Target, a bacterial FeS cluster biogenesis domain-containing protein: MIEVTETAAQAVMTSAASNECEGMALRIAARREADSGIQYQMGFDDPREGDAAFESNGVTVVVDPLSRPLLNGLVLDFGELEGVVQFVFINPNDSQG

Starting minibinder, 94 residues: NKNHPKRKVKIKQLDDKDEDKGGMFNLLVTIDDDGEDVELEVQLSVDPDEKIVWVLIFVKEKTKKTEEYGEDIVDVLEKKYPGYEFRVTLFPVN

This is the structural model for those sequences.
Amino acid sequence: MIEVTETAAQAVMTSAASNECEGMALRIAARREADSGIQYQMGFDDPREGDAAFESNGVTVVVDPLSRPLLNGLVLDFGELEGVVQFVFINPNDSQG
Amino acid sequence: NKNHPKRKVKIKQLDDKDEDKGGMFNLLVTIDDDGEDVELEVQLSVDPDEKIVWVLIFVKEKTKKTEEYGEDIVDVLEKKYPGYEFRVTLFPVN
């Protein structure tokens, strides 16, 4: 299960409306790195065959089959981290790398 | 639609990740707009398998000027990611 916080969902939905991406899902992808960390990717994309879909706070997230086991329990947040505005991936499956 | 003035763009990666491997990277972008330095916070999302770069630009407001900044940023990034599809998304934040 993937959670998108209310703050992240608001940022995503506002951006989708402003950028004419309202019909698209939010893709989140993950790949295991050699050092046991997890590499993330995100962006607006169309659903693809084989994707799992999750809905949280009005956002539809799509995840490819390879990413799904790495993202179980992920929380996507949005805010300032160390003074930098960004999307933040809070993932119980992630070592700090 | 390169009719706007070319601007100097400086990109500083704020994390120490290897940007050649794909993933997400935090950038501080400085654009020289007629002698004024404009700083933009950008999150870059790179998919080497699909050859897509998502450019997430955090702005106060989507305007013609901030769209031009997006184009200026892509012009620089295209040199690093040749053959990639760039998808620019402006994230209005207050």

The site on the target combined a helical stretch (A11 to N19), a strand region (Q39 to D45) with the nearby loop residue R48, and a second strand region (F78 and V84 to F89). The binder faced it mainly with strands 2 to 5. All structures and outcomes here came from computation, and none was measured. Each variant was made from the parent, the best design up to that point, and compared with it.

## Variant 1

With L14->N, D47->E and I52->T, the design ranked far lower than the parent. Binder L14, in a loop, had packed on target V84, D47 in strand 3 on target Q41, and I52 in strand 4 had grazed target R48. Two hydrophobic side chains became polar, but the variant had no reliable pose from which to read a cause.

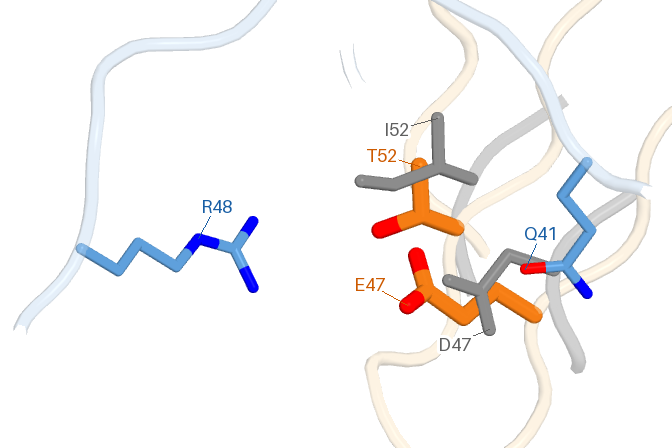
D47->E and I52->T beside target Q41 and R48, with old side chains gray, new ones orange and target residues blue. These views use one predicted model apiece and draw its polar contacts as dashes; some don't hold up in repeat predictions, and the text doesn't count them.

## Variant 2

G23->D and F91->K together underperformed badly in silico. Binder G23, in a loop, had lain near target Q39 to Q41, and F91 in strand 5 had rested on target A11, S15 and F87. A charge may have been unwelcome in either spot, although the complex could not be modelled with confidence.

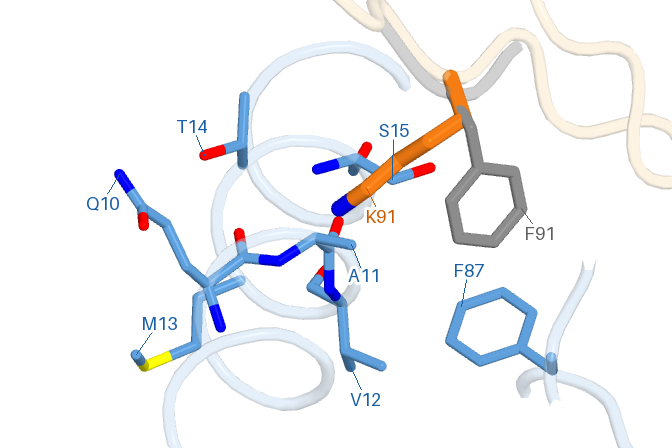
F91->K, laid onto the parent's pose, near target A11, S15 and F87.

## Variant 3

The pair L14->F and M24->F was predicted to bind more weakly. Binder F14 lost the leucine's contact with target V84. In strand 2, F24 kept the backbone hydrogen bond to target Y40 and packed on Y40, M42 and F89, but no longer on Q41. Packing on target V85 also thinned, so the rigid rings perhaps fitted less well.

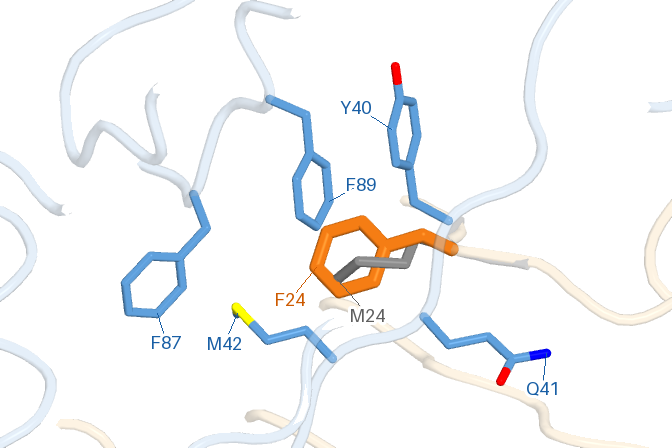
M24->F among target Y40, Q41, M42 and F89.

## Variant 4

Combining D47->E, W54->Y and F91->Y gave a design that ranked lower. Binder E47 traded packing on target Q41 for a hydrogen bond to the G43 backbone. In strand 4, Y54 kept tryptophan's bond to the target F44 backbone but lost M42 and D45, while Y91 left target S15 and F87 for T14 and F78. New hydrogen bonds to the target helix apparently did not compensate.

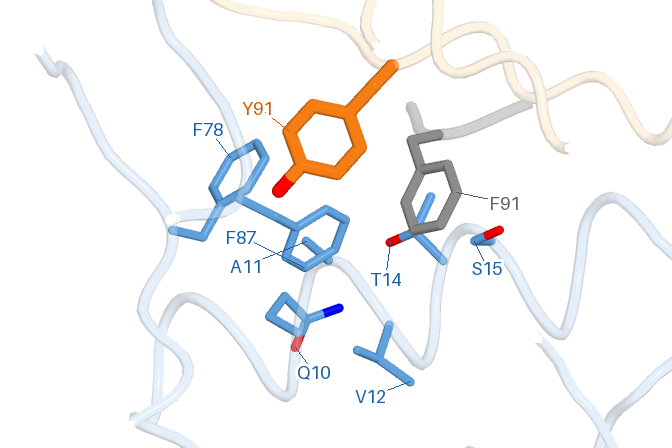
F91->Y with target A11, T14, S15, F78 and F87.

## Variant 5

R7->Y with E41->N outperformed the parent in silico and became the new parent. Binder position 7, in a loop, made no lasting target contact either way. In strand 3, N41 kept glutamate's packing and hydrogen bond with target V85 and added packing on V84. Binder L56 also gained target M42. A shorter, neutral amide plausibly suited the two valines, though neither replacement was tested alone.

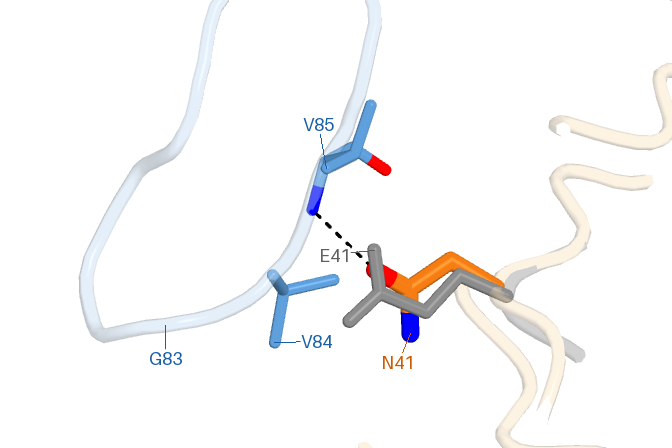
E41->N beside target G83, V84 and V85.

## Variant 6

Predicted binding was much weaker after D47->Q, E50->V and L56->I. Binder Q47 added a hydrogen bond to the target M42 backbone, but V50, in a loop, could not form glutamate's salt bridge with target R48. In strand 4, I56 kept target F87 and lost M42. Binder N41 and W54 also lost their bonds to the target backbone, suggesting a wider disturbance.

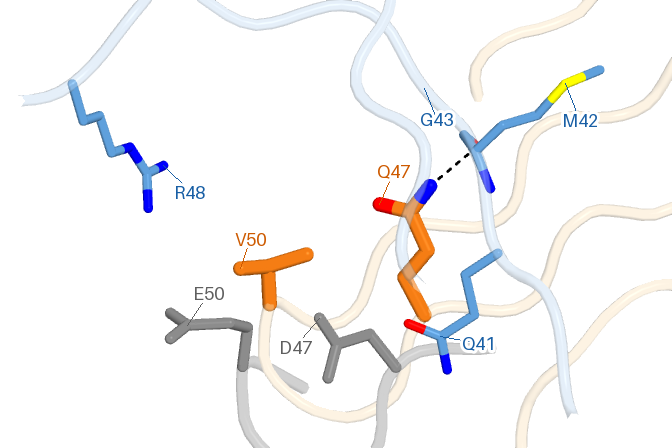
D47->Q and E50->V near target Q41, M42 and R48.

## Variant 7

The single replacement D37->N left the ranking about the same, and the parent stayed. Neither side chain at this strand 3 position had a stable target contact, which probably explains why removing the charge mattered little.

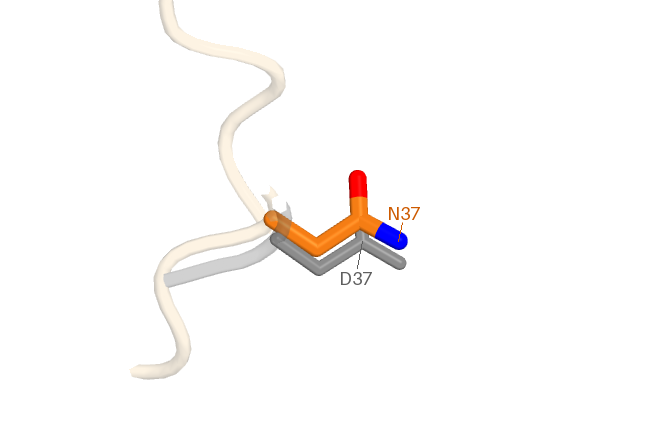
D37->N, with no target residue close enough to draw.

## Variant 8

A design carrying L56->I, F58->Y and P92->D ranked far lower. Binder F58, in strand 4, had covered target F78, V85, Q86 and F87, whereas Y58 kept only Q86. I56 merely brushed target M42, and D92 in strand 5 lost proline's packing on target T14 and S15. The shrunken hydrophobic contact was a likely cause.

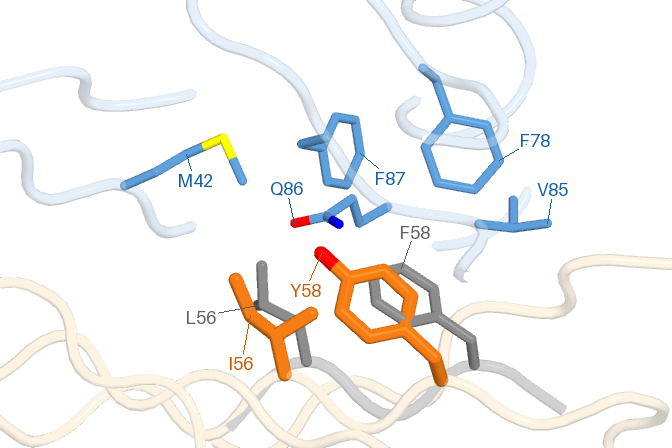
F58->Y and L56->I facing target M42, F78, V85, Q86 and F87.

## Variant 9

T89->N, on its own, was predicted to bind more tightly and was carried forward. In binder strand 5, both threonine and asparagine packed on target N19 and F44, and the only other change was that binder P92 lost target S15. The contacts did not explain the gain.

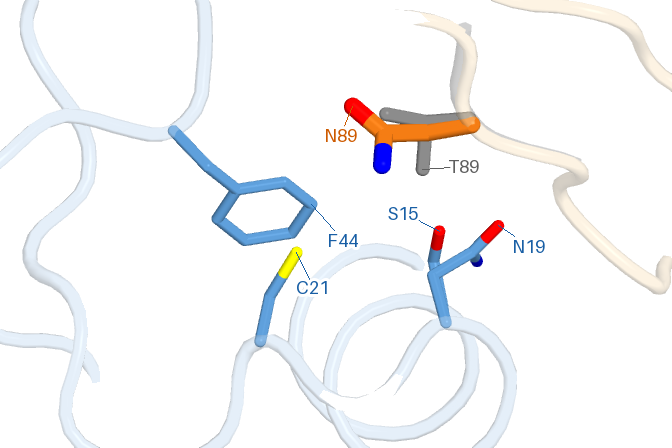
T89->N near target S15, N19 and F44.

## Variant 10

N41->S plus N89->Y underperformed in silico. Binder S41 still touched target V85 but lost V84 and the hydrogen bond to the V85 backbone, perhaps because serine was too short. The larger Y89 added target C21 to N19 and F44, without a net benefit for the pair.

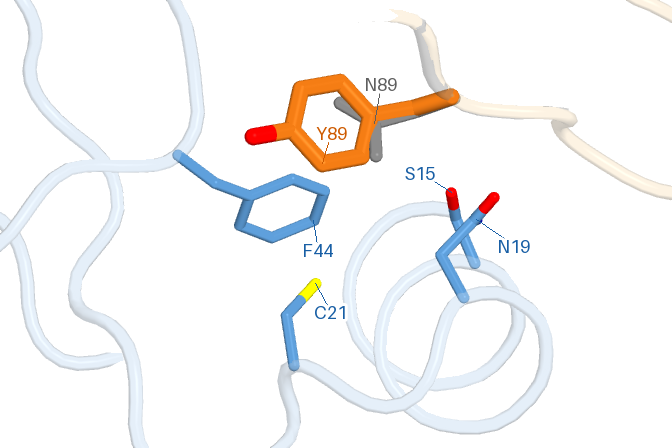
N89->Y near target N19, C21 and F44.

## Variant 11

V74->A ranked about level with the parent and was not kept. The position lay in the binder's helix, off the interface. Binder P92 picked up target S18, to no evident effect.

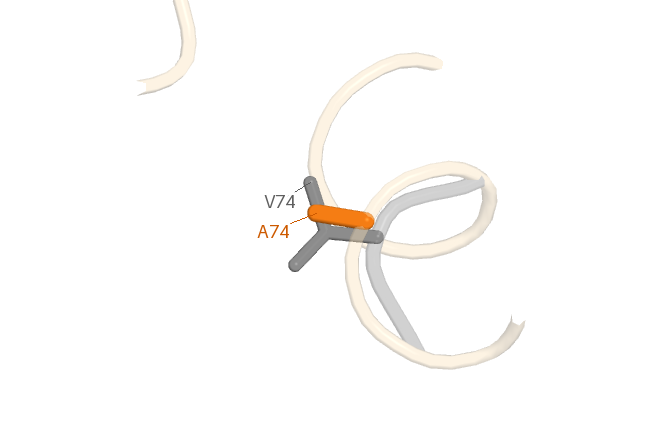
V74->A, with no target residue near enough to show.

## Variant 12

With I52->L, F58->R and L90->M, the design was predicted to bind far more weakly. Binder R58 hydrogen-bonded to the target V85 backbone but gave up F78 and F87, aromatic partners that probably favored phenylalanine. Binder N41 lost V85 too. L52 lost a marginal contact with target R48, while M90 in strand 5 kept the backbone bonds to target S15 and N19.

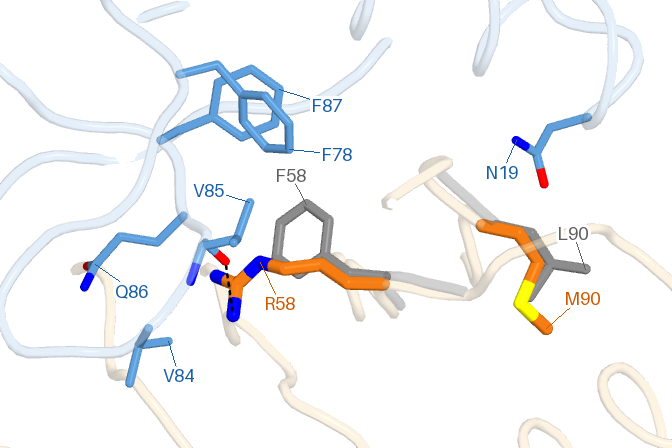
F58->R and L90->M with target N19, F78, V85 and F87.

## Variant 13

N26->Q and S45->V sent the design far lower in the ranking. Binder N26, in strand 2, had only skimmed target Q86, but S45 in strand 3 had hydrogen-bonded to the target M42 backbone. Valine lacks the hydroxyl for such a bond, a tentative explanation because no dependable pose emerged.

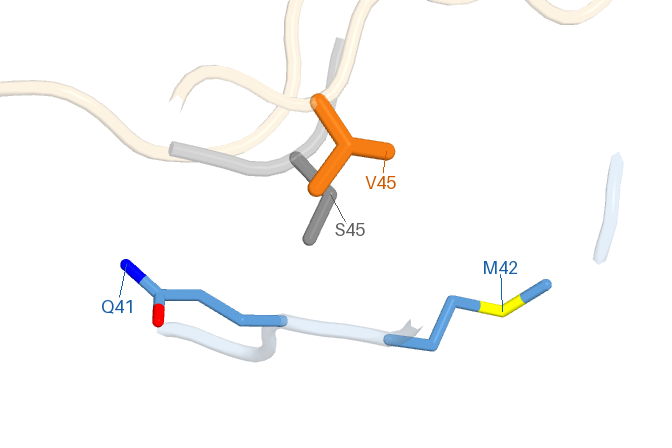
S45->V beside target Q41 and M42.

## Variant 14

The set N26->T, L56->Y and K62->T underperformed by a wide margin in silico. Binder T26 stayed peripheral, and T62, in a loop, lost lysine's hydrogen bond to target S18. Y56 bonded to the backbone of target M42 and G43 but left F87. Its bulk may have displaced neighbors, since the salt bridges to target R48 and D45 both disappeared.

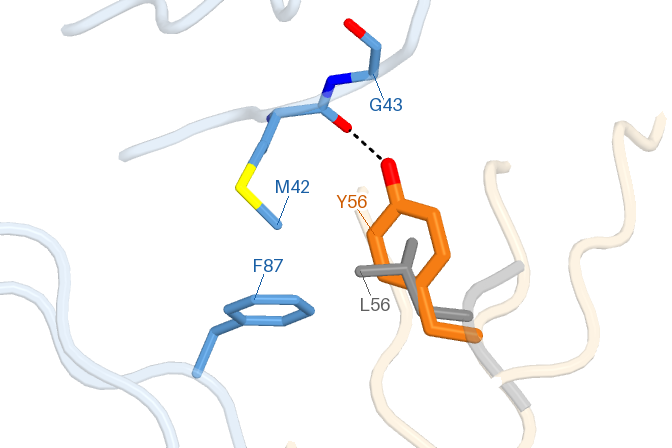
L56->Y among target M42, G43 and F87.

## Variant 15

E39->K, V74->A and V93->L together ranked higher, and all were carried forward. Binder positions 39, in strand 3, and 74 stayed off the interface. In the terminal loop, L93 kept valine's packing on target F78 and also reached V85. V74->A alone had made little difference, so the longer hydrophobic side chain was a plausible contributor, but the charge reversal could not be excluded.

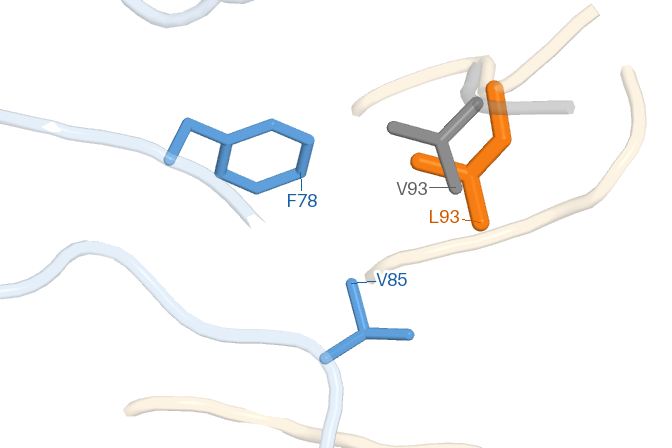
V93->L against target F78 and V85.

## Variant 16

Much weaker binding was predicted for V46->I with F91->M. Binder I46, in strand 3, kept the backbone bond to target Q41, and M91 touched the same target residues as phenylalanine. The losses lay elsewhere: binder L14 left target V84, M24 stopped packing on target Y40, and N41 lost its bond to target V85. Altered side-chain shapes may have shifted the fit.

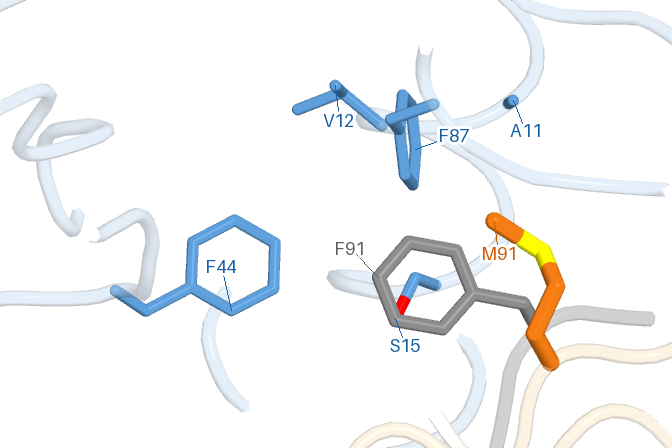
V46->I is out of view as F91->M is shown near target A11, S15 and F87.

## What the target wants

The best design was variant 15, which ranked far higher than the start and had a confidently predicted interface. It carried R7->Y, E39->K, E41->N, V74->A, T89->N and V93->L.

Final sequence: NKNHPKYKVKIKQLDDKDEDKGGMFNLLVTIDDDGEDVKLNVQLSVDPDEKIVWVLIFVKEKTKKTEEYGEDIADVLEKKYPGYEFRVNLFPLN

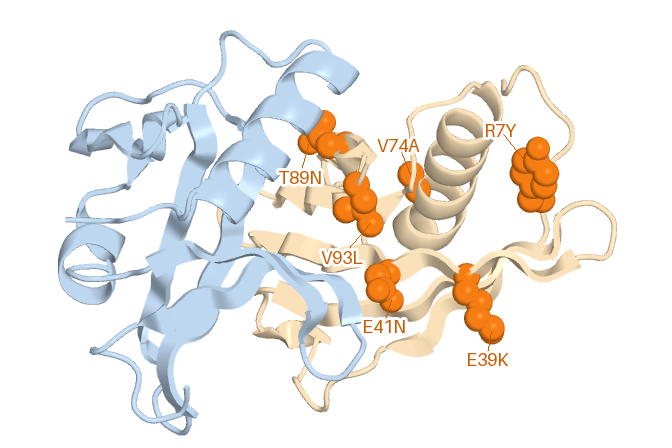
The final complex, with the target pale blue, the binder pale orange and the changed side chains as orange spheres.

The predictions favored a hydrophobic center: binder L56, F58 and F91 around target F87, M24 and W54 on target M42, and leucines at 14 and 93 by target V84 and V85. Around it they favored short polar side chains, with binder N41 and S45 bonded to the target backbone and N89 beside target N19. At the rim, binder E50 and R87 paired with target R48 and D45, and K62 reached target S18.

The predictions argued against charges at binder positions 58 and 91, and even conservative replacements at 54, 56, 58 and 91 appeared only in lower-ranking variants. Those came in combinations, so individual blame remained uncertain. The recurring pattern to avoid was gaining a new hydrogen bond while giving up established packing or the bond from binder N41 to target V85.